The target is an mRNA interferase from Tybeckvirinae: MLVNNERIERGNVYYADLGERQNSRDAVQRGRRPVLVVSNNLANKYSPAITIVPLTTRNKHHLPTHVEFELPNHGEMVSNTALCEQVRTINVDQLYFKIGVLDDDIMKEVNKCLGVALSL

The starting antibody Fv, numbered sequentially along each chain: VH: QVQLVQSGAEVKKPGASVKVSCKASGYTLTQLLINWMRQAPGQGLEWMGWIKSLVGKPTYADKFQGRVTFTLDTSISTAYMELSRLRSDDTAVYYCARGTTYGLGPGFPFGIWGQGTLVTVSS VL: DVVMTQSPLSLPVTLGQPASISCRSSQSLLNDDGKNYLHWYLQKPGQSPQLLIYLASKRFSGVPDRFSGSGSGTDFTLKISRVEAEDVGVYYCMQDLHTPHTFGQGTKLEIK

In silico complex, binder last:
Amino acid sequence: MLVNNERIERGNVYYADLGERQNSRDAVQRGRRPVLVVSNNLANKYSPAITIVPLTTRNKHHLPTHVEFELPNHGEMVSNTALCEQVRTINVDQLYFKIGVLDDDIMKEVNKCLGVALSL
Amino acid sequence: QVQLVQSGAEVKKPGASVKVSCKASGYTLTQLLINWMRQAPGQGLEWMGWIKSLVGKPTYADKFQGRVTFTLDTSISTAYMELSRLRSDDTAVYYCARGTTYGLGPGFPFGIWGQGTLVTVSS
Amino acid sequence: DVVMTQSPLSLPVTLGQPASISCRSSQSLLNDDGKNYLHWYLQKPGQSPQLLIYLASKRFSGVPDRFSGSGSGTDFTLKISRVEAEDVGVYYCMQDLHTPHTFGQGTKLEIK
């Protein structure tokens, strides 16, 4: 739960702490980074656990589970990739603050890429 | 225009507590990571900890754990730092600072600082 | 704790000449997002600190382009291409990747 009953909504982007790498074989996205909320808003309202997709600022290797888009950063538009194959649950107390909201067109692509990642 | 305005200077005796306020104007507090630093006379800067205003969760540097408390009053856009069991070596200027929220990413660079609050601890 | 070591601690400079300040960290400041979480601040006499450079190399809004930052991992440098009288003060590097966040000892820049 956020302070002052602020709500986390699907399509929101937050900066979050995804923890430290446990060892060199740890292949999941870690550290402090942007995350995209993909859990539905009923779940977001009633649960301290949310489902997110981590964002990364650049990788040339495209996968069918990746969604590319631009976010503003320091007065520039910076390319970001949502790694839908790395969807996971985090606790809301891992969030630092809200960065922005993705538009519906980008979220439609995220929906498709989540479907690919999970064979839906 | 965003500002952080701190409460005025204080003189305290050893063993007392002090509570420094930091009022944010021009923005809602929930978009901020409020950091607290101090600077003893003639010395460098020391990080005391932060509070994640979004979730109201403080983190304290180990040196201050057990003596410092960070709180928020979001209704008046104010953060507080309370330091208890004061010693003479707690004499310092205390600063609040926020990380920027738009265009810079989370809480890392302190783009906006309060003016500082001198706390003097003397017998 | 991550120890931040600045060099030099005292830096007398002639007006118009370049200046360079080194900052070394005891641990890497490179995050998984490819950014170095190292920032530079200037504290002018009698003032609060002000941000100059963030994420090792990015100038904060309103900072003159004579200030530049470089480095990665554990070794970082702040450069002033031509020192002006208004640049006098104490320069601090700071890391906020690891908890607790830590500052260097400060470098006092003075005009000869």
């Amino acid at each position: 739960m956020l302070v002052n009953n602020e709500r986390i909504e699907r399509g929101n982007v937050y900066y979050a702490d995804l923890g430290e790498r446990q060892n060199s074989r740890d292949a999941v996205q870690r550290g402090r980074r942007p995350v995209l909320v993909v859990s539905n808003n009923l779940a977001n309202k009633y649960s301290p656990a949310i489902t997110i997709v981590p964002l990364t600022t650049r990788n040339k290797h495209h996968l069918p589970t990746h969604v590319e888009f631009e976010l503003p950063n320091h007065g520039e538009m910076v390319s970001n990739t949502a790694l839908c194959e790395q969807v996971r649950t985090i606790n809301v107390d891992q969030l630092y603050f809200k960065i922005g909201v993705l538009d519906d067109d980008i979220m439609k692509e995220v929906n498709k890429c989540l479907g690919v990642a999970l064979s839906l | 225009q965003v500002q952080l305005v701190q409460s005025g200077a204080e003189v305290k005796k050893p063993g007392a507590s002090v509570k420094v306020s930091c009022k944010a104007s021009g923005y809602t507090l929930t978009q901020l990571l409020i950091n607290w630093m101090r600077q003893a006379p003639g010395q460098g800067l020391e990080w005391m900890g932060w509070i994640k205003s979004l979730v109201g969760k403080p983190t304290y540097a180990d040196k201050f754990q057990g003596r410092v408390t960070f709180t928020l009053d979001t209704s008046i856009s104010t953060a507080y730092m309370e330091l208890s069991r004061l010693r003479s070596d707690d004499t310092a200027v205390y600063y609040c600072a926020r990380g920027t929220t738009y265009g810079l990413g989370p809480g890392f660079p302190f783009g906006i600082w309060g003016q500082g609050t001198l706390v003097t601890v003397s017998s | 704790d991550v120890v931040m070591t600045q060099s030099p601690l005292s830096l007398p400079v002639t007006l118009g000449q370049p200046a360079s300040i080194s900052c070394r960290s005891s641990q890497s400041l490179l995050n998984d997002d490819g950014k170095n979480y190292l920032h530079w601040y200037l504290q002018k006499p009698g003032q609060s600190p002000q941000l100059l450079i963030y994420l090792a190399s990015k100038r904060f809004s309103g900072v003159p382009d004579r200030f530049s930052g470089s480095g990665s991992g554990t070794d970082f440098t702040l450069k002033i291409s031509r020192v002006e009288a208004e640049d006098v003060g104490v320069y601090y590097c700071m890391q906020d990747l690891h908890t607790p966040h830590t500052f260097g000892q400060g470098t006092k820049l003075e005009i000869k």

All structures and binding outcomes here are computational estimates, and none has been measured.

Round 1 makes VH Ser53Pro, and the predicted grip on the target tightens. In CDR-H2, serine only grazes target Val3, whereas proline rests against target Tyr96 and Phe97, whose aromatic faces plausibly suit its nonpolar ring. The antibody shifts, adding packing at target Tyr15 and Val92 but giving up hydrogen bonds to target Asn4 and Glu6. This variant becomes the template, the design on which further mutations are made.

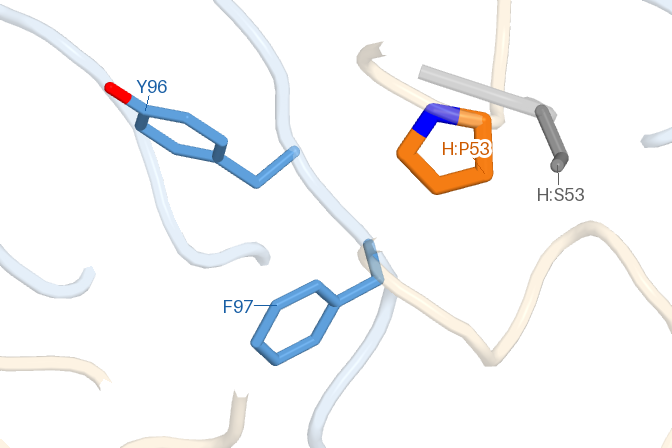
VH Ser53Pro beside target Tyr96 and Phe97, with the old side chain gray, the new one orange and target residues blue. In every panel, a dashed line is a polar contact in that particular model; some don't hold up in repeat predictions, and the text doesn't count them.

In round 2, as a result of VH Tyr102Ser + VH Gly103Ser + VL Thr99Gln, predicted affinity decreases. CDR-H3 loses the tyrosine's packing against target His74 and the glycine's backbone hydrogen bond to target Asn73. The CDR-L3 mutation removes only a faint contact with target Arg32. The VH losses look more consequential, though this round cannot separate the three.

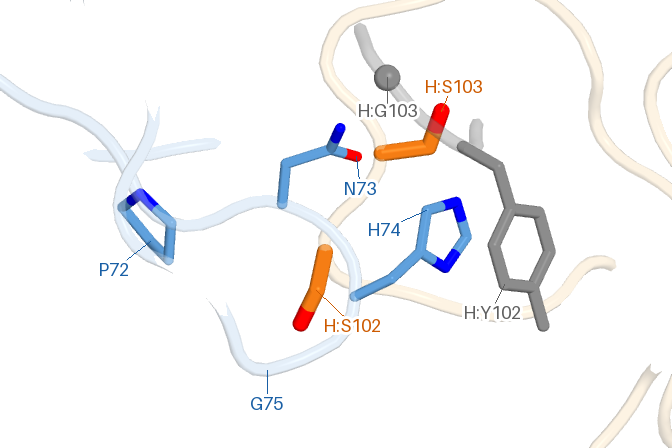
VH Tyr102Ser + Gly103Ser near target Asn73 and His74, with the old binder overlaid on the new pose.

Round 3 tries VH Tyr102Thr alone, which is predicted to perform worse than the template. Threonine merely brushes target Asn73 and His74. As with serine, a small hydroxyl side chain seems unable to replace an aromatic ring lying against the histidine.

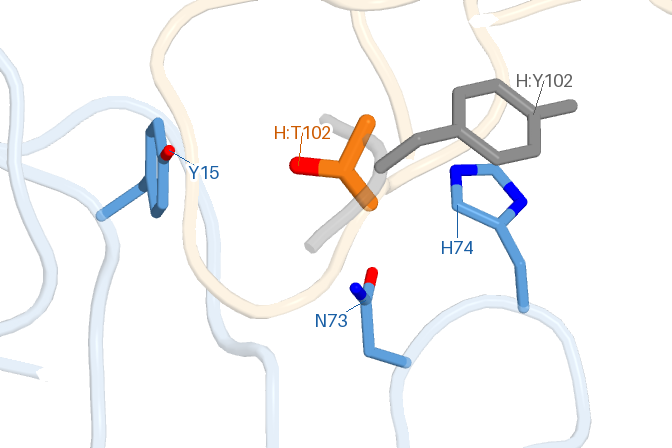
VH Tyr102Thr with target Tyr15, Asn73 and His74.

With VH Trp50Tyr in round 4, the modelled grip loosens. This CDR-H2 tryptophan spans target Arg32 and Tyr96, while tyrosine reaches only the latter. The broader indole probably covers this surface better, and new hydrogen bonds elsewhere do not compensate.

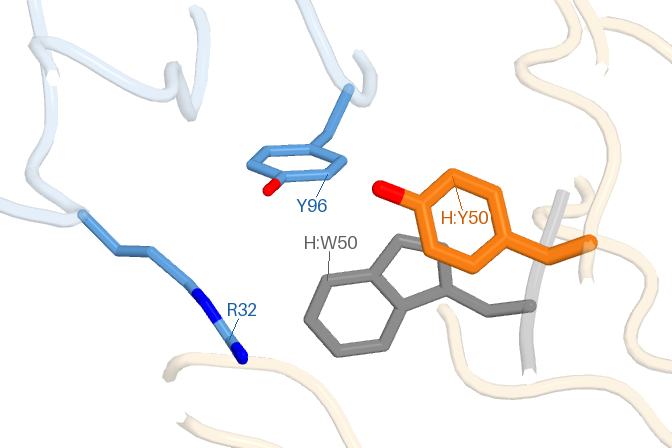
VH Trp50Tyr with target Arg32 and Tyr96.

Round 5 introduces VH Thr101Gly + Leu104Gly, and computed affinity decreases. In the template's CDR-H3, the threonine lies against target Tyr15, and the leucine nestles among target Pro34, Leu71, Asn73 and Val78. The glycines keep neither this packing nor the accompanying backbone hydrogen bonds, and the antibody repositions. Lost nonpolar surface and a floppier loop are both plausible costs.

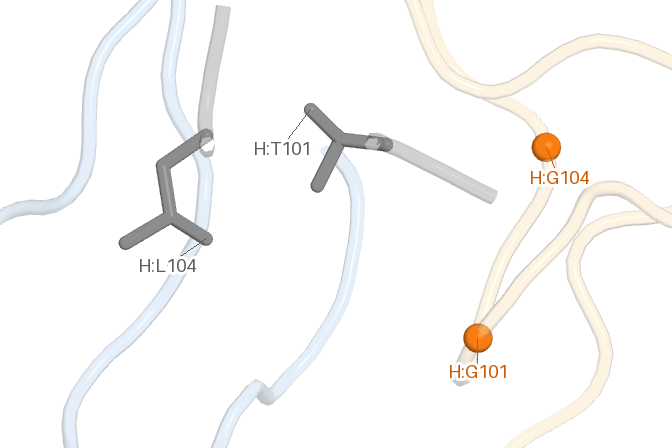
VH Thr101Gly + Leu104Gly, with the old binder overlaid on the new pose.

In round 6, VH Val55Ala + VH Leu104Lys + VL Asp96Leu is predicted to perform far worse than the template. The original residues respectively contact target Val92 and Asp93, occupy the patch around target Leu71, and form a backbone hydrogen bond to target Arg32. The variant cannot be placed reliably, so its contacts are unknown. Putting a charge into a largely nonpolar patch is one possible cause.

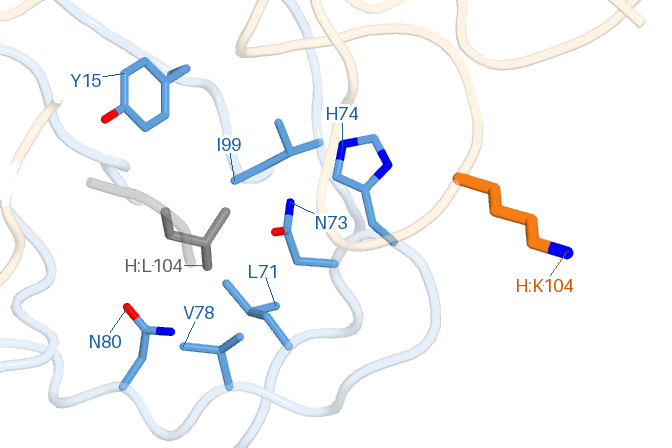
VH Leu104Lys overlaid on the template's pose, near target Tyr15, Leu71, Val78 and Ile99.

Round 7 brings VH Val55Thr + Gly103Asp, and the predicted grip loosens sharply. Threonine resembles valine in shape but is more polar, and the packing against target Val92 and Asp93 fades as the antibody moves. The aspartate meets target His74 but lacks glycine's backbone bond to target Asn73. Repulsion from target Glu76 may also contribute.

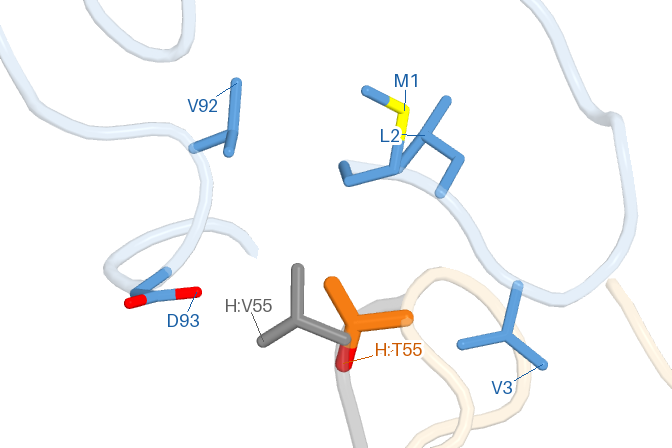
VH Val55Thr with target Met1, Leu2, Val3, Val92 and Asp93.

As a result of VH Gln31Asn + Val55Ile + Gly103Asn in round 8, expected affinity decreases. VH Asn31, in CDR-H1, makes fuller contact with target Phe97 than glutamine does. However, isoleucine keeps target Asp93 while losing target Val92, and VH Asn103 lacks the backbone bond to target Asn73. The losses apparently outweigh the gain.

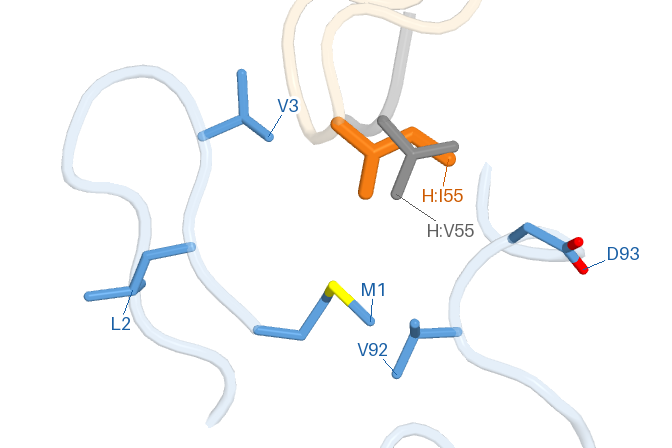
VH Val55Ile with target Met1, Leu2, Val3, Val92 and Asp93.

Round 9 tests VH Thr30Met + Pro53Leu, which is computed to perform worse than the template. Methionine gives up threonine's light contacts, including target Glu6. Leucine only skims target Val3, leaving proline's place against target Tyr96 and Phe97. Larger hydrophobic side chains thus add no packing of their own here.

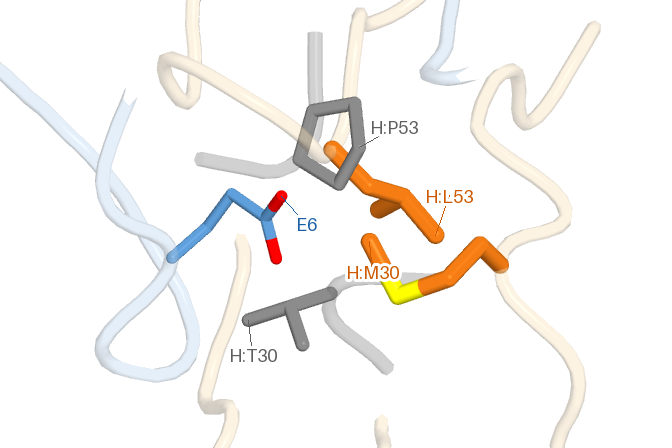
VH Thr30Met + Pro53Leu near target Glu6, with the old binder overlaid on the new pose.

With VH Thr30Phe + Trp50Val in round 10, the modelled grip loosens greatly. No dependable binding arrangement emerges. Valine presumably cannot span target Arg32 and Tyr96 as tryptophan does, in line with round 4, but the bulky phenylalanine in CDR-H1 may share responsibility.

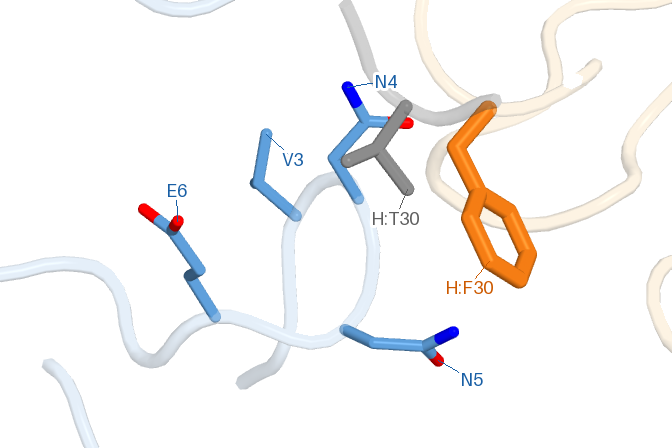
VH Thr30Phe with target Val3, Asn4, Asn5 and Glu6.

Round 11 makes VH Gly103Ser + Pro106Glu, and predicted affinity falls steeply. Serine again lacks the backbone bond to target Asn73. The proline both leans on target Arg32 and hydrogen-bonds to it through the backbone, whereas glutamate only grazes target Asn73 and His74. Removing proline may also relax a useful CDR-H3 shape.

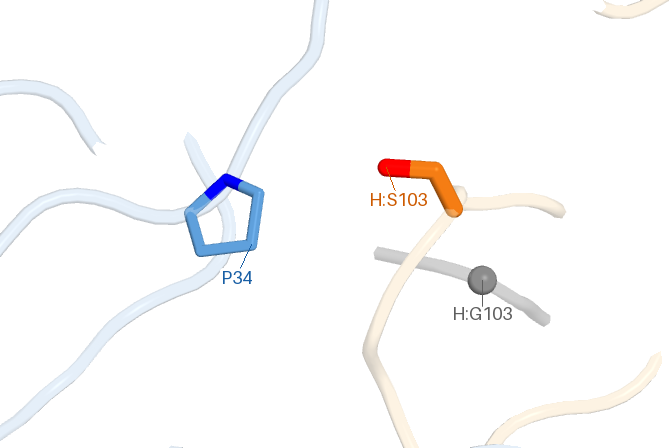
VH Gly103Ser near target Pro34, with the old binder overlaid on the new pose.

In round 12, VH Leu32Ala + VH Pro53Thr + VL Lys35Asp is predicted to outperform the template, still the round 1 design. The mutated residues' own contacts do not explain this: alanine just brushes target Phe97, threonine loses proline's aromatic packing, and neither residue at VL 35 holds a lasting contact.

Elsewhere, VH Thr30 regains its hydrogen bond to target Glu6, and target Arg32 gains packing from VL Tyr37 and a salt bridge from VL Asp96. A more acidic CDR-L1 may also suit the target's nearby arginines. All three mutations enter the template.

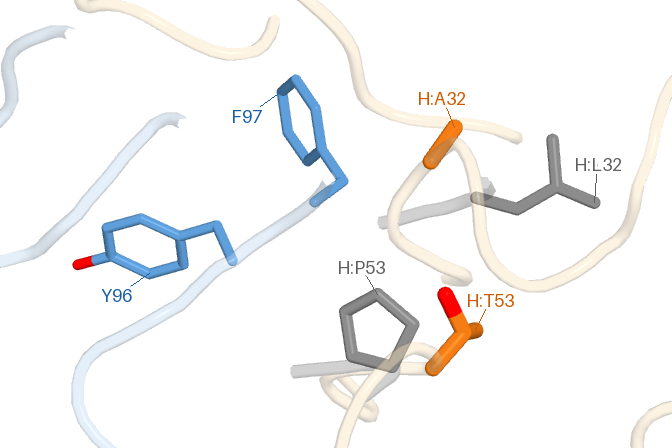
VH Leu32Ala + Pro53Thr with target Tyr96 and Phe97.

Round 13 tries VH Gly107Thr + VL Asp96Ile, and the computed grip loosens markedly. In CDR-L3, isoleucine preserves the backbone hydrogen bond to target Arg32 but cannot form the salt bridge. Threonine loses glycine's slight contact with that arginine, and CDR-H3 loses packing at target Tyr15 and His74. Both the missing charge and a disturbed loop may matter.

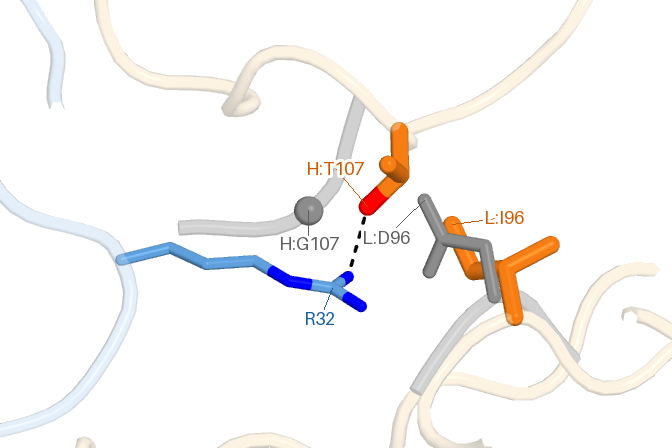
VH Gly107Thr + VL Asp96Ile with target Arg32.

As a result of VH Gly103Lys + Gly105Leu in round 14, predicted affinity increases. Where glycine now only skims target Asn73, lysine restores the backbone hydrogen bond and adds a salt bridge to target Glu76. Its length and positive charge offer what serine, aspartate and asparagine cannot. The new leucine keeps the backbone bond to target Tyr15, and neighboring VH Leu104 regains target Leu71. Lysine is the likelier contributor, but it is not tested alone, and both mutations join the template.

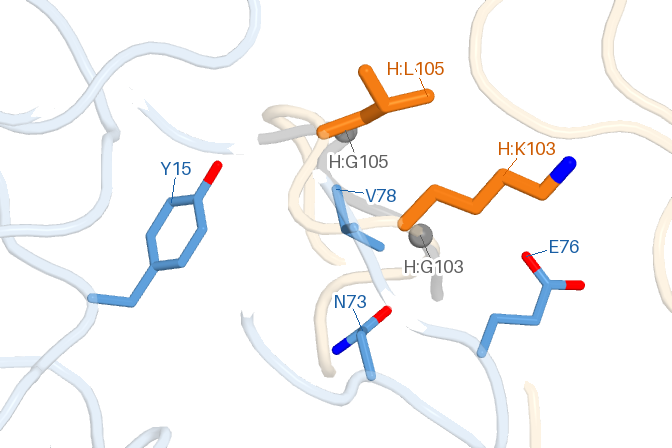
VH Gly103Lys + Gly105Leu with target Tyr15, Asn73, Glu76 and Val78.

In round 15, VH Leu33Pro is predicted to perform far worse than the template. This CDR-H1 leucine touches target Tyr96 and Phe97, while proline keeps only the latter. VH Thr101 also loses contacts, and VH Lys103 its salt bridge, suggesting that proline's backbone constraint unsettles the adjacent CDR-H3.

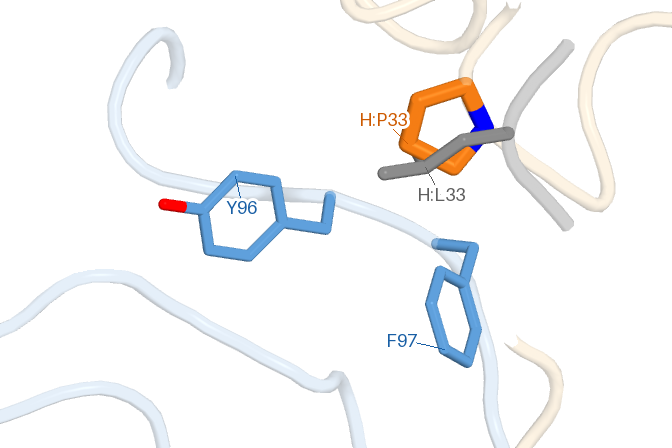
VH Leu33Pro with target Tyr96 and Phe97.

The best design is the round 14 template, predicted to bind far better than the start. It carries VH Leu32Ala + Ser53Thr + Gly103Lys + Gly105Leu and VL Lys35Asp: VH: QVQLVQSGAEVKKPGASVKVSCKASGYTLTQALINWMRQAPGQGLEWMGWIKTLVGKPTYADKFQGRVTFTLDTSISTAYMELSRLRSDDTAVYYCARGTTYKLLPGFPFGIWGQGTLVTVSS VL: DVVMTQSPLSLPVTLGQPASISCRSSQSLLNDDGDNYLHWYLQKPGQSPQLLIYLASKRFSGVPDRFSGSGSGTDFTLKISRVEAEDVGVYYCMQDLHTPHTFGQGTKLEIK

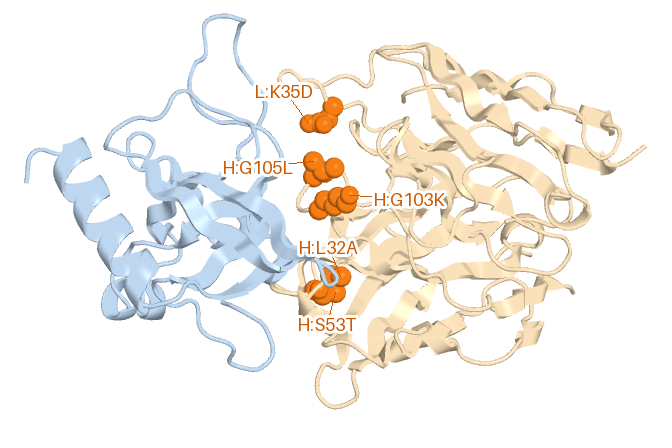
The final complex, with the target pale blue, the binder pale orange and side chains that differ from the start as orange spheres.

The predictions favor nonpolar packing around target Tyr96 and Phe97, supplied by VH Leu33, Trp50, Leu54 and Phe108, with VH Val55 against target Val92. In CDR-H3, they favor VH Thr101 beside target Tyr15, an aromatic ring at VH 102 for target His74, and VH Leu104 against target Leu71 and Val78. Complementary charges complete the modelled interface: VH Lys57 and Lys103 meet target Asp93 and Glu76, while VL Asp32, Asp33, Asp35 and Asp96 engage target Arg21, Arg33, Arg58 and Arg32.

The clearest things to avoid are smaller side chains at VH 50 and 102 and proline at VH 33. On the weaker evidence of combined mutations, the predictions also discourage replacing VH Val55 or Pro106, stripping or charging VH Leu104, placing short polar residues at VH 103, and removing the charge of VL Asp96.